# Seminar notes: a nanobody against Excinuclease ABC subunit C

The target is bacterial Excinuclease ABC subunit C, and the sequence used here may be a single domain of it.

Target sequence: MQYVYILQSLKFPEKYYIGCTHDVEARLKRHNDEPNSSGSRHTANYGPWKIVNVFGFEDADKAFAFERYLKTGSGRAFCKRHF
Starting nanobody sequence: EVQLVESGGGLVQAGGSLRLSCVASGITLSTNANAWYRQPPGNERDWVATIYYSNTYYADSVKGRFTVSRDNAKNTLYLQMNSLEPEDTATYYCWDFDNKIWGQGTLVTVSS

In silico complex, binder last:
């Protein structure tokens, strides 16, 4: 199972992050507990984070495609409407 | 009517304590996330503290002095402020992540 997840900054409510992983709990813990070790400047600068939503996919290729979609203008509009 | 209402602000001497309350009406505060922000006179709104489920997070400038808590039965978010300094002078706002609403603010003035 591959997961696409949406995070919201607990410090800056207008800052969001979209990622993909097979273990959301472990990834969130790394973002929040070890922000500099995550390799992402965005997640380090705007942490800590809360989960907004998680989408599960048995097909990993569909998960990666959905993550790319959410990072487009259409995907951002979808997220703003629903979350 | 849906709103968040802060209270407990006022004038206090440096080294003193205050407890701010934020009562929600028309909505239910949840186990999700709630936060306190503050706006010092003539400055931008700054993050103070967030509670997310059982976890609490604080700005470096308030760590060890402020404690955020939540009582869901009373539909109320709290900020316990100890060892207050003049730099803590600001209007304090509560924020609800689920409903995306701000309170109207409560003024805290810390005199030396």
């Amino acid at each position: 199972m591959q997961y696409v997840y949406i995070l919201q900054s607990l410090k800056f409510p207008e800052k969001y992050y979209i990622g993909c992983t097979h273990d959301v709990e472990a990834r969130l813990k790394r973002h929040n507990d070890e922000p500099n070790s995550s390799g992402s400047r965005h997640t380090a600068n705007y942490g800590p984070w809360k989960i907004v939503n998680v989408f599960g996919f048995e097909d990993a290729d569909k998960a990666f495609a959905f993550e790319r979609y959410l990072k487009t203008g259409s995907g951002r509009a979808f997220c703003k409407r629903h979350f | 009517e849906v709103q968040l209402v802060e209270s407990g602000g006022g004038l206090v001497q440096a080294g003193g304590s205050l407890r701010l309350s934020c009562v929600a009406s028309g909505i239910t505060l949840s186990t999700n996330a709630n936060a306190w922000y503050r706006q010092p006179p003539g400055n931008e709104r700054d993050w103070v503290a967030t509670i997310y489920y059982s976890n609490t997070y604080y700005a470096d400038s308030v760590k060890g002095r402020f404690t955020v808590s939540r009582d869901n039965a009373k539909n109320t978010l709290y900020l316990q402020m100890n060892s207050l300094e003049p730099e803590d002078t600001a209007t304090y706002y509560c924020w609800d992540f689920d409903n995306k609403i701000w309170g109207q603010g409560t003024l805290v003035t810390v005199s030396s």

Every structure and every verdict on binding that follows was computed, not measured. Residues are numbered sequentially along each chain.

Trial 1. We begin in CDR2 with the substitution T50P. It is favored by the calculation, so it becomes the current lead. In the starting nanobody, T50 rests against the target's L10 and its side chain hydrogen-bonds to the L10 backbone. P50 gives up that bond but keeps the contact with L10. Nearby, Y37 moves its hydrogen bond from the backbone of target K11 to that of L10, while W47 loses its bond to the L10 backbone and gains contact with P48. A likely reason for the gain is that proline's nonpolar ring suits a leucine neighbor.

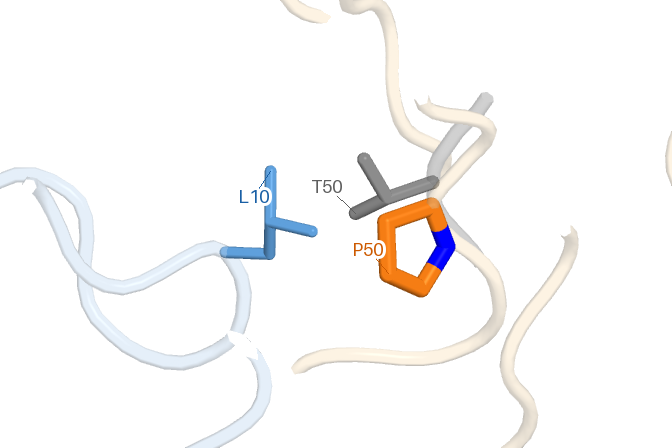
Close-up of T50P beside target residue L10, with the old side chain in gray, the new one in orange and the target in blue. The close-ups each come from a single predicted structure, whose polar contacts are dashed; the discussion ignores those that don't recur across predictions.

Trial 2. Now to CDR3, and the substitution W95V. This one comes out behind in the prediction, and the T50P design stays as the current lead. W95 lies against the target's P13; V95 has no lasting contact with the target at all. The surroundings shift too: Y52 picks up L28, but W47 loses P48 and Y57 loses L10. Valine is much smaller than tryptophan and not aromatic, which probably leaves P13 uncovered.

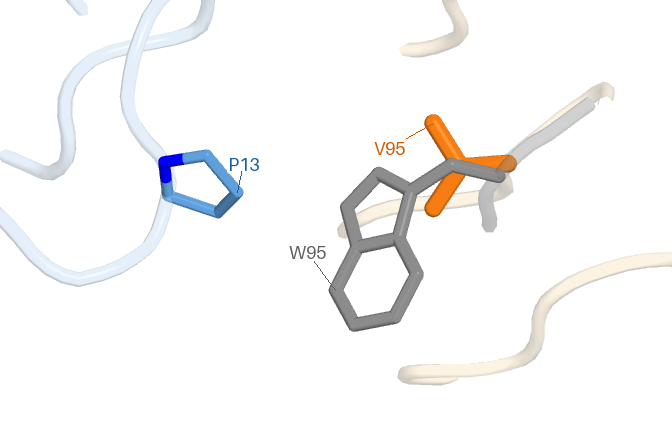
Close-up of W95V beside target residue P13.

Trial 3. Two substitutions arrive together in CDR2: P50R and Y52K. The pair is expected to be a much weaker binder, and the lead is unchanged. Before the change, P50 touches L10, while Y52 touches L10 and K50 and hydrogen-bonds through its side chain to the backbone of I51. Afterwards, the model cannot place either new side chain with confidence. Both newcomers are positively charged, and so is the target's K50, so repulsion may contribute. The trial cannot say which substitution does more harm.

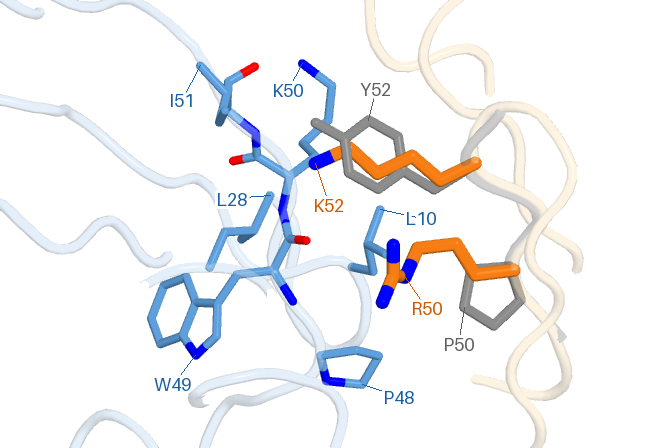
Close-up of P50R and Y52K, laid onto the earlier design's pose, with target residues L10, L28, P48, W49, K50 and I51.

Trial 4. Next comes a CDR3 pair, D98F with K100I. The calculation strongly disfavors it, and the lead stands. In the lead, D98 makes only marginal contact with the target's K50, while the side chain of K100 hydrogen-bonds to the backbone of F83. Neither F98 nor I100 is placed confidently. Isoleucine's side chain cannot form a hydrogen bond, so the link to F83 cannot survive in that form, though the two changes are not separated here.

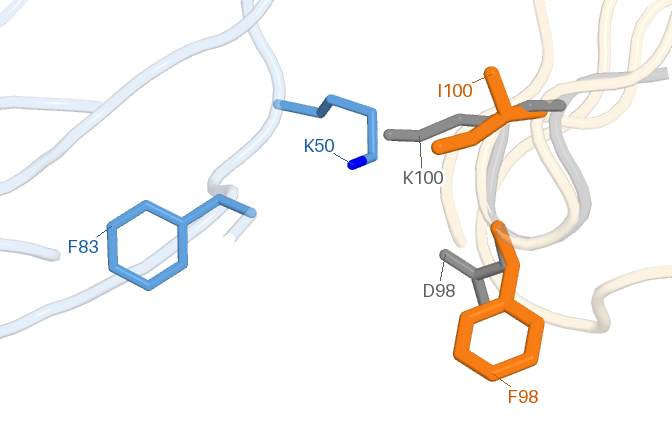
Close-up of D98F and K100I, with target residues K50 and F83.

Trial 5. Back to CDR2 for a single substitution, Y52R. In the prediction it falls far behind, so we keep the current lead. Y52 had three things going for it: contact with L10, contact with K50, and the side-chain hydrogen bond to the I51 backbone. R52 retains only the contact with K50. That leaves two positive charges close together, which is a plausible reason for the drop.

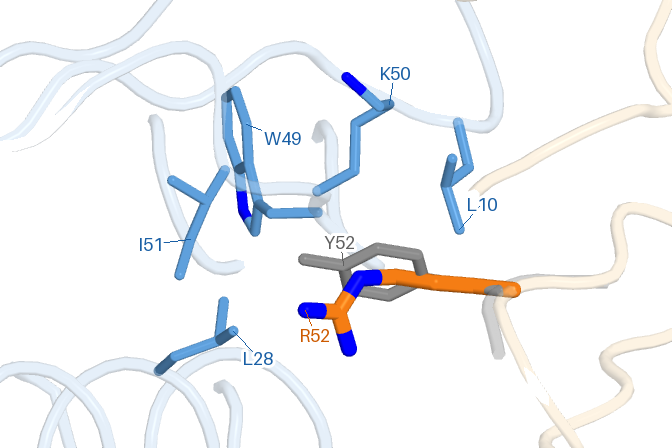
Close-up of Y52R, with target residues L10, L28, W49, K50 and I51.

Trial 6. What if the charge at that position is reversed, with Y52D? It too is expected to be a far weaker binder, and the lead holds. An acid near the target's K50 looks sensible on paper, yet D52 forms no lasting contact with the target, and everything Y52 did is gone. Aspartate is short and polar, so it probably cannot replace the broad aromatic surface that tyrosine offered L10.

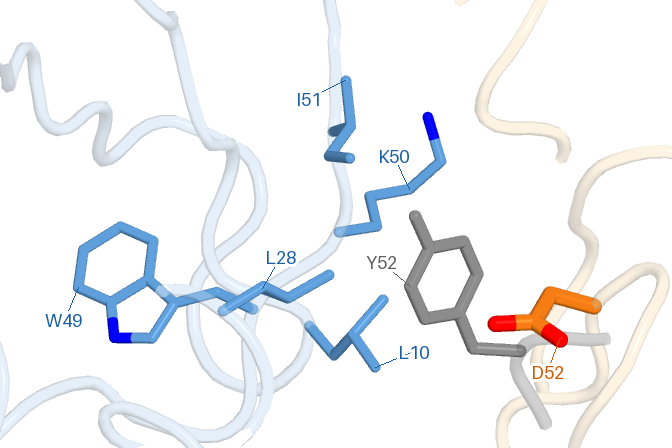
Close-up of Y52D, with target residues L10, L28, W49, K50 and I51.

Trial 7. Further along CDR2, the substitution is Y57R. It is heavily disfavored by the calculation, and nothing is carried forward. Y57 sits against the target's L10 and P48, two nonpolar residues. R57 has no confidently predicted position. A charged side chain gains little from such neighbors, which fits the result.

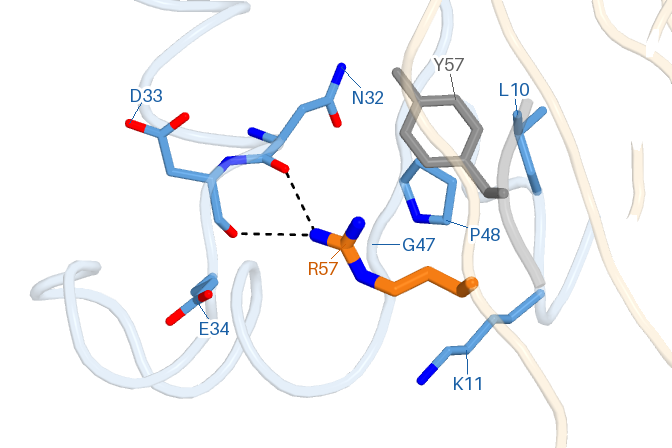
Close-up of Y57R, with target residues L10, K11, N32, D33, E34, G47 and P48.

Trial 8. We return to CDR3 with F97N and D98G together. The double change comes out far behind in the prediction, leaving the lead in place. F97 touches four target residues: Q8, L10, P13 and K50. N97 offers a hydrogen bond to Q8 instead, and G98 has no lasting contact. Elsewhere, Y37 gains a bond to the K11 backbone and W47 exchanges P48 for F12, but K100 loses its bond to the F83 backbone. Losing a large aromatic surface is the likeliest cost, although D98G may share the blame.

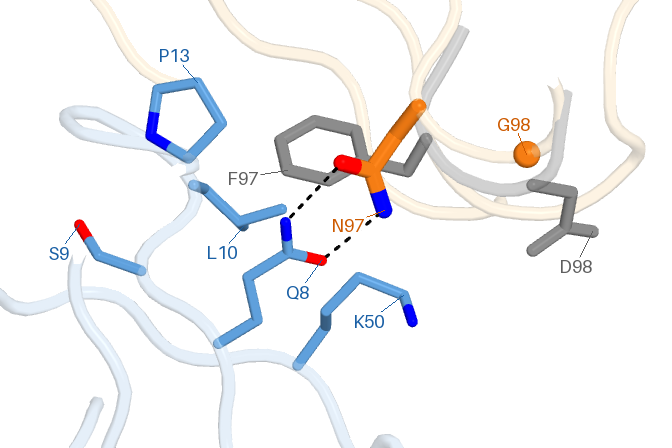
Close-up of F97N and D98G, with target residues Q8, S9, L10, P13 and K50.

Trial 9. This pair joins CDR2 and CDR3: Y57R with W95F. It is expected to bind much more weakly, and the current lead remains. F95 still covers the target's P13, as W95 did. R57 keeps P48 but not L10, and Y52 loses both K50 and its hydrogen bond to the I51 backbone. Y57R was already heavily disfavored alone, so it could account for this result; the effect of W95F stays unknown.

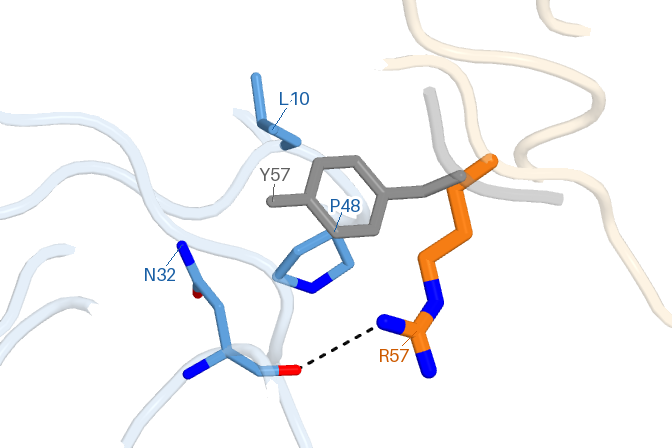
Close-up of Y57R, with target residues L10, N32 and P48.

Trial 10. Position 52 again, now with Y52G. The calculation disfavors it by a wide margin, and the lead is kept. Glycine has no side chain beyond a hydrogen, so the contacts with L10 and K50 and the side-chain bond to I51's backbone all disappear. The model is also unsure where residue 52 now sits. The simplest reading is that tyrosine's side chain was doing real work in the predicted interface.

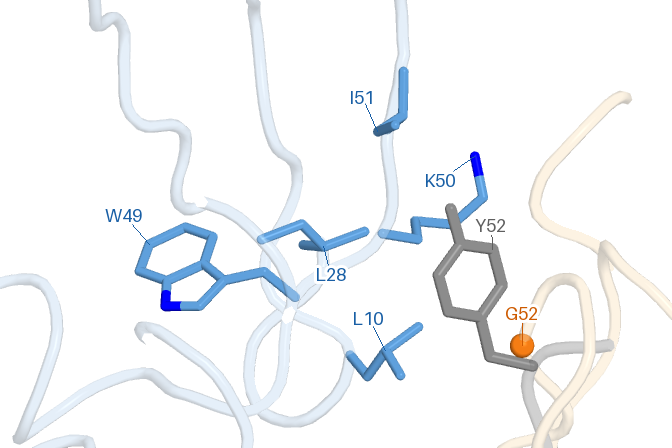
Close-up of Y52G, with target residues L10, L28, W49, K50 and I51.

Trial 11. In CDR1 the substitution is A33K. It lands far behind the lead in the prediction and is dropped. A33 is a small residue resting against the target's K50. K33 makes only a glancing contact there, and W47 loses P48. Putting one lysine next to another invites charge repulsion, and the added bulk may not help either.

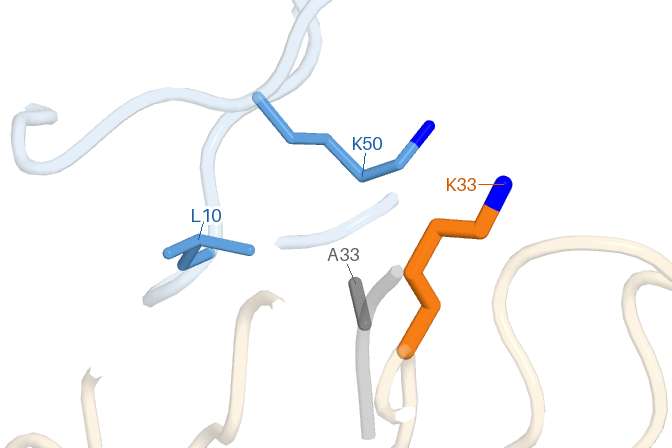
Close-up of A33K, with target residues L10 and K50.

Trial 12. Two CDR2 tyrosines change at once, Y52N and Y57R. As a binder this version is predicted to be far weaker, and the lead carries on. The lead's contacts with L10, K50 and P48 from these two positions, along with the bond to I51's backbone, are replaced by side chains the model cannot place confidently. Two aromatic surfaces are lost together. Y57R is costly by itself, so the share due to asparagine cannot be read off.

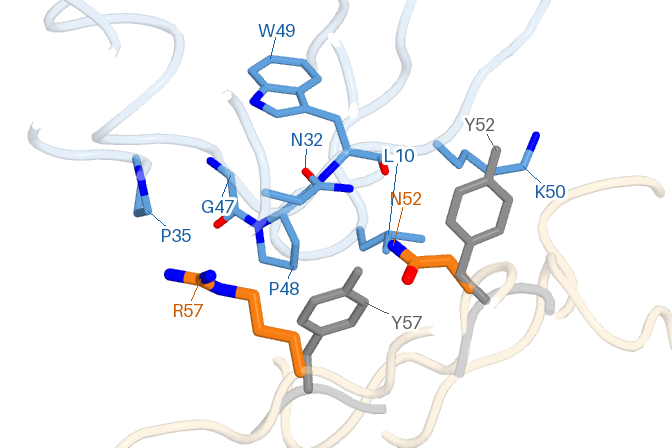
Close-up of Y52N and Y57R, laid onto the earlier design's pose, with target residues L10, N32, P35, G47, P48, W49 and K50.

Trial 13. Here N32D in CDR1 is combined with Y57W in CDR2. The pair comes out ahead in the prediction and becomes the current lead. N32 had no lasting contact with the target; D32 forms a salt bridge with K50, a natural match of opposite charges. W57 keeps the contacts with L10 and P48 that Y57 had. Y37 gains contact with K11 and a hydrogen bond to its backbone, while W47 loses P48. The two substitutions were not tried separately, so the credit stays shared.

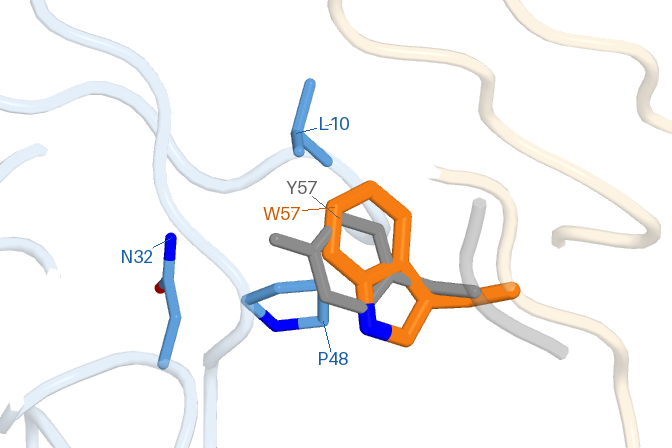
Close-up of Y57W, with target residues L10, N32 and P48.

Trial 14. With D32 kept in place, the substitution is W57M. It is expected to be a weaker binder, so the trial 13 design stays as lead. M57 still touches both L10 and P48, and W47 regains P48, but Y37 loses its contact with K11 and the bond to that residue's backbone. Methionine is nonpolar but not aromatic, and its smaller surface may explain the drop.

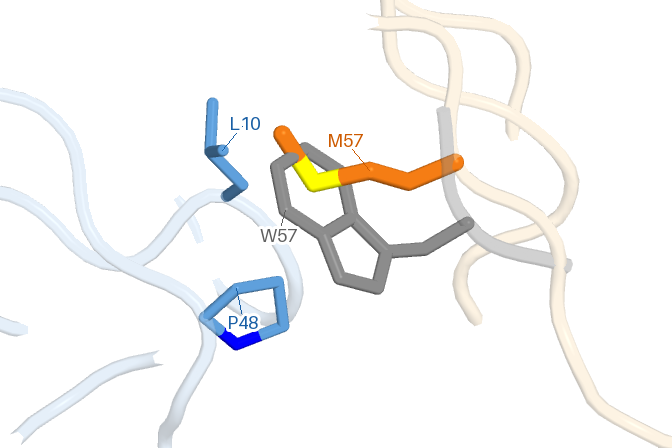
Close-up of W57M, with target residues L10 and P48.

Trial 15. Two tyrosines enter CDR3 through D98Y and K100Y. The calculation disfavors them, and the lead is unchanged. Y98 has no lasting contact, where D98 had a marginal one with K50. Y100 hydrogen-bonds to the target's Y16, but the K100 bond to the F83 backbone is gone. One polar link replaces another, so the contacts alone do not clearly explain the loss.

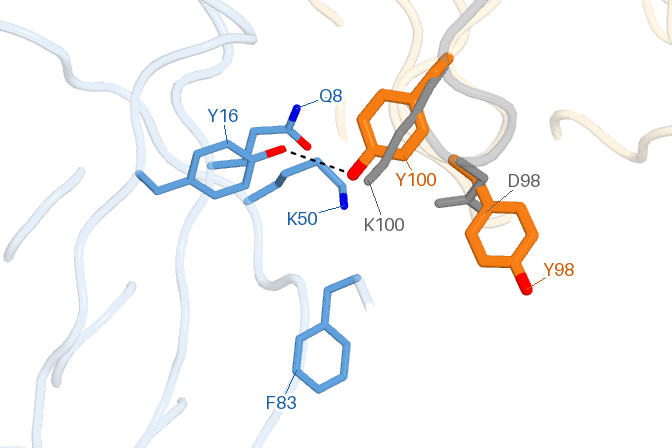
Close-up of D98Y and K100Y, with target residues Q8, Y16, K50 and F83.

Trial 16. Last comes F97Q in CDR3. It falls behind the current lead in the prediction and is not adopted. Q97 hydrogen-bonds to Q8 and to the backbone of S9, and still touches Q8 and K50. What goes missing is F97's contact with L10 and P13, along with A33's contact with K50. The new polar bonds apparently do not repay the lost nonpolar contact.

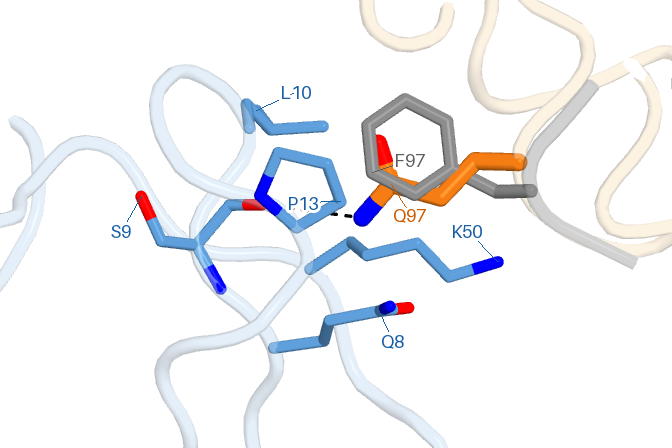
Close-up of F97Q, with target residues Q8, S9, L10, P13 and K50.

The best design overall is therefore the one from trial 13, which carries N32D, T50P and Y57W. It is predicted to bind better than the starting nanobody, with moderate confidence in its interface.

Final nanobody sequence: EVQLVESGGGLVQAGGSLRLSCVASGITLSTDANAWYRQPPGNERDWVAPIYYSNTWYADSVKGRFTVSRDNAKNTLYLQMNSLEPEDTATYYCWDFDNKIWGQGTLVTVSS

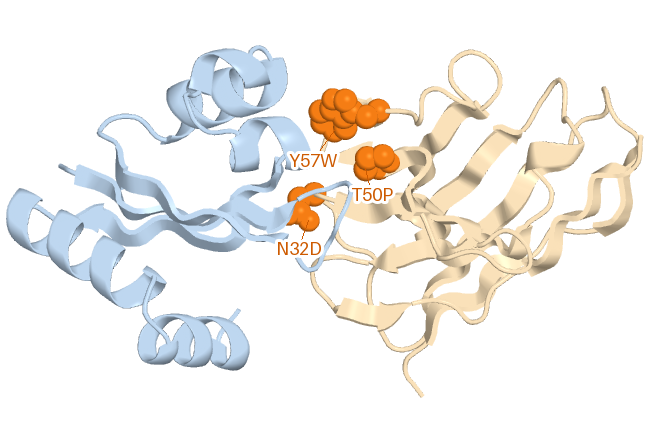
The whole final complex, with the target in pale blue, the binder in pale orange, and the side chains that differ from the start as orange spheres.

So what does this target want from a binder? The predictions favor aromatic side chains over its nonpolar patch of L10, P13 and P48. Position 52 is the clearest case: tyrosine touches L10 and K50 and bonds to the I51 backbone, and arginine, aspartate and glycine each fare far worse alone. Position 57 also wants an aromatic residue. Arginine is a poor choice there, and tryptophan beats methionine, but tryptophan was never compared with tyrosine on its own.

In CDR3, keep F97 for its reach across Q8, L10, P13 and K50; glutamine's extra hydrogen bonds do not make up for it. Keep W95 over P13 as well, since valine is too little, while phenylalanine remains unresolved. At position 50, compact, nonpolar proline is favored over threonine.

Around the target's K50, avoid adding positive charge: lysine at 33 and arginine at 52 are both strongly disfavored. An acid at position 32 looks promising through its salt bridge, though it was only tested alongside Y57W. An acid at 52 fails, so the position matters as much as the charge. Finally, K100's bond to the F83 backbone seems worth keeping, but it was only ever changed together with D98, so hold that lesson loosely.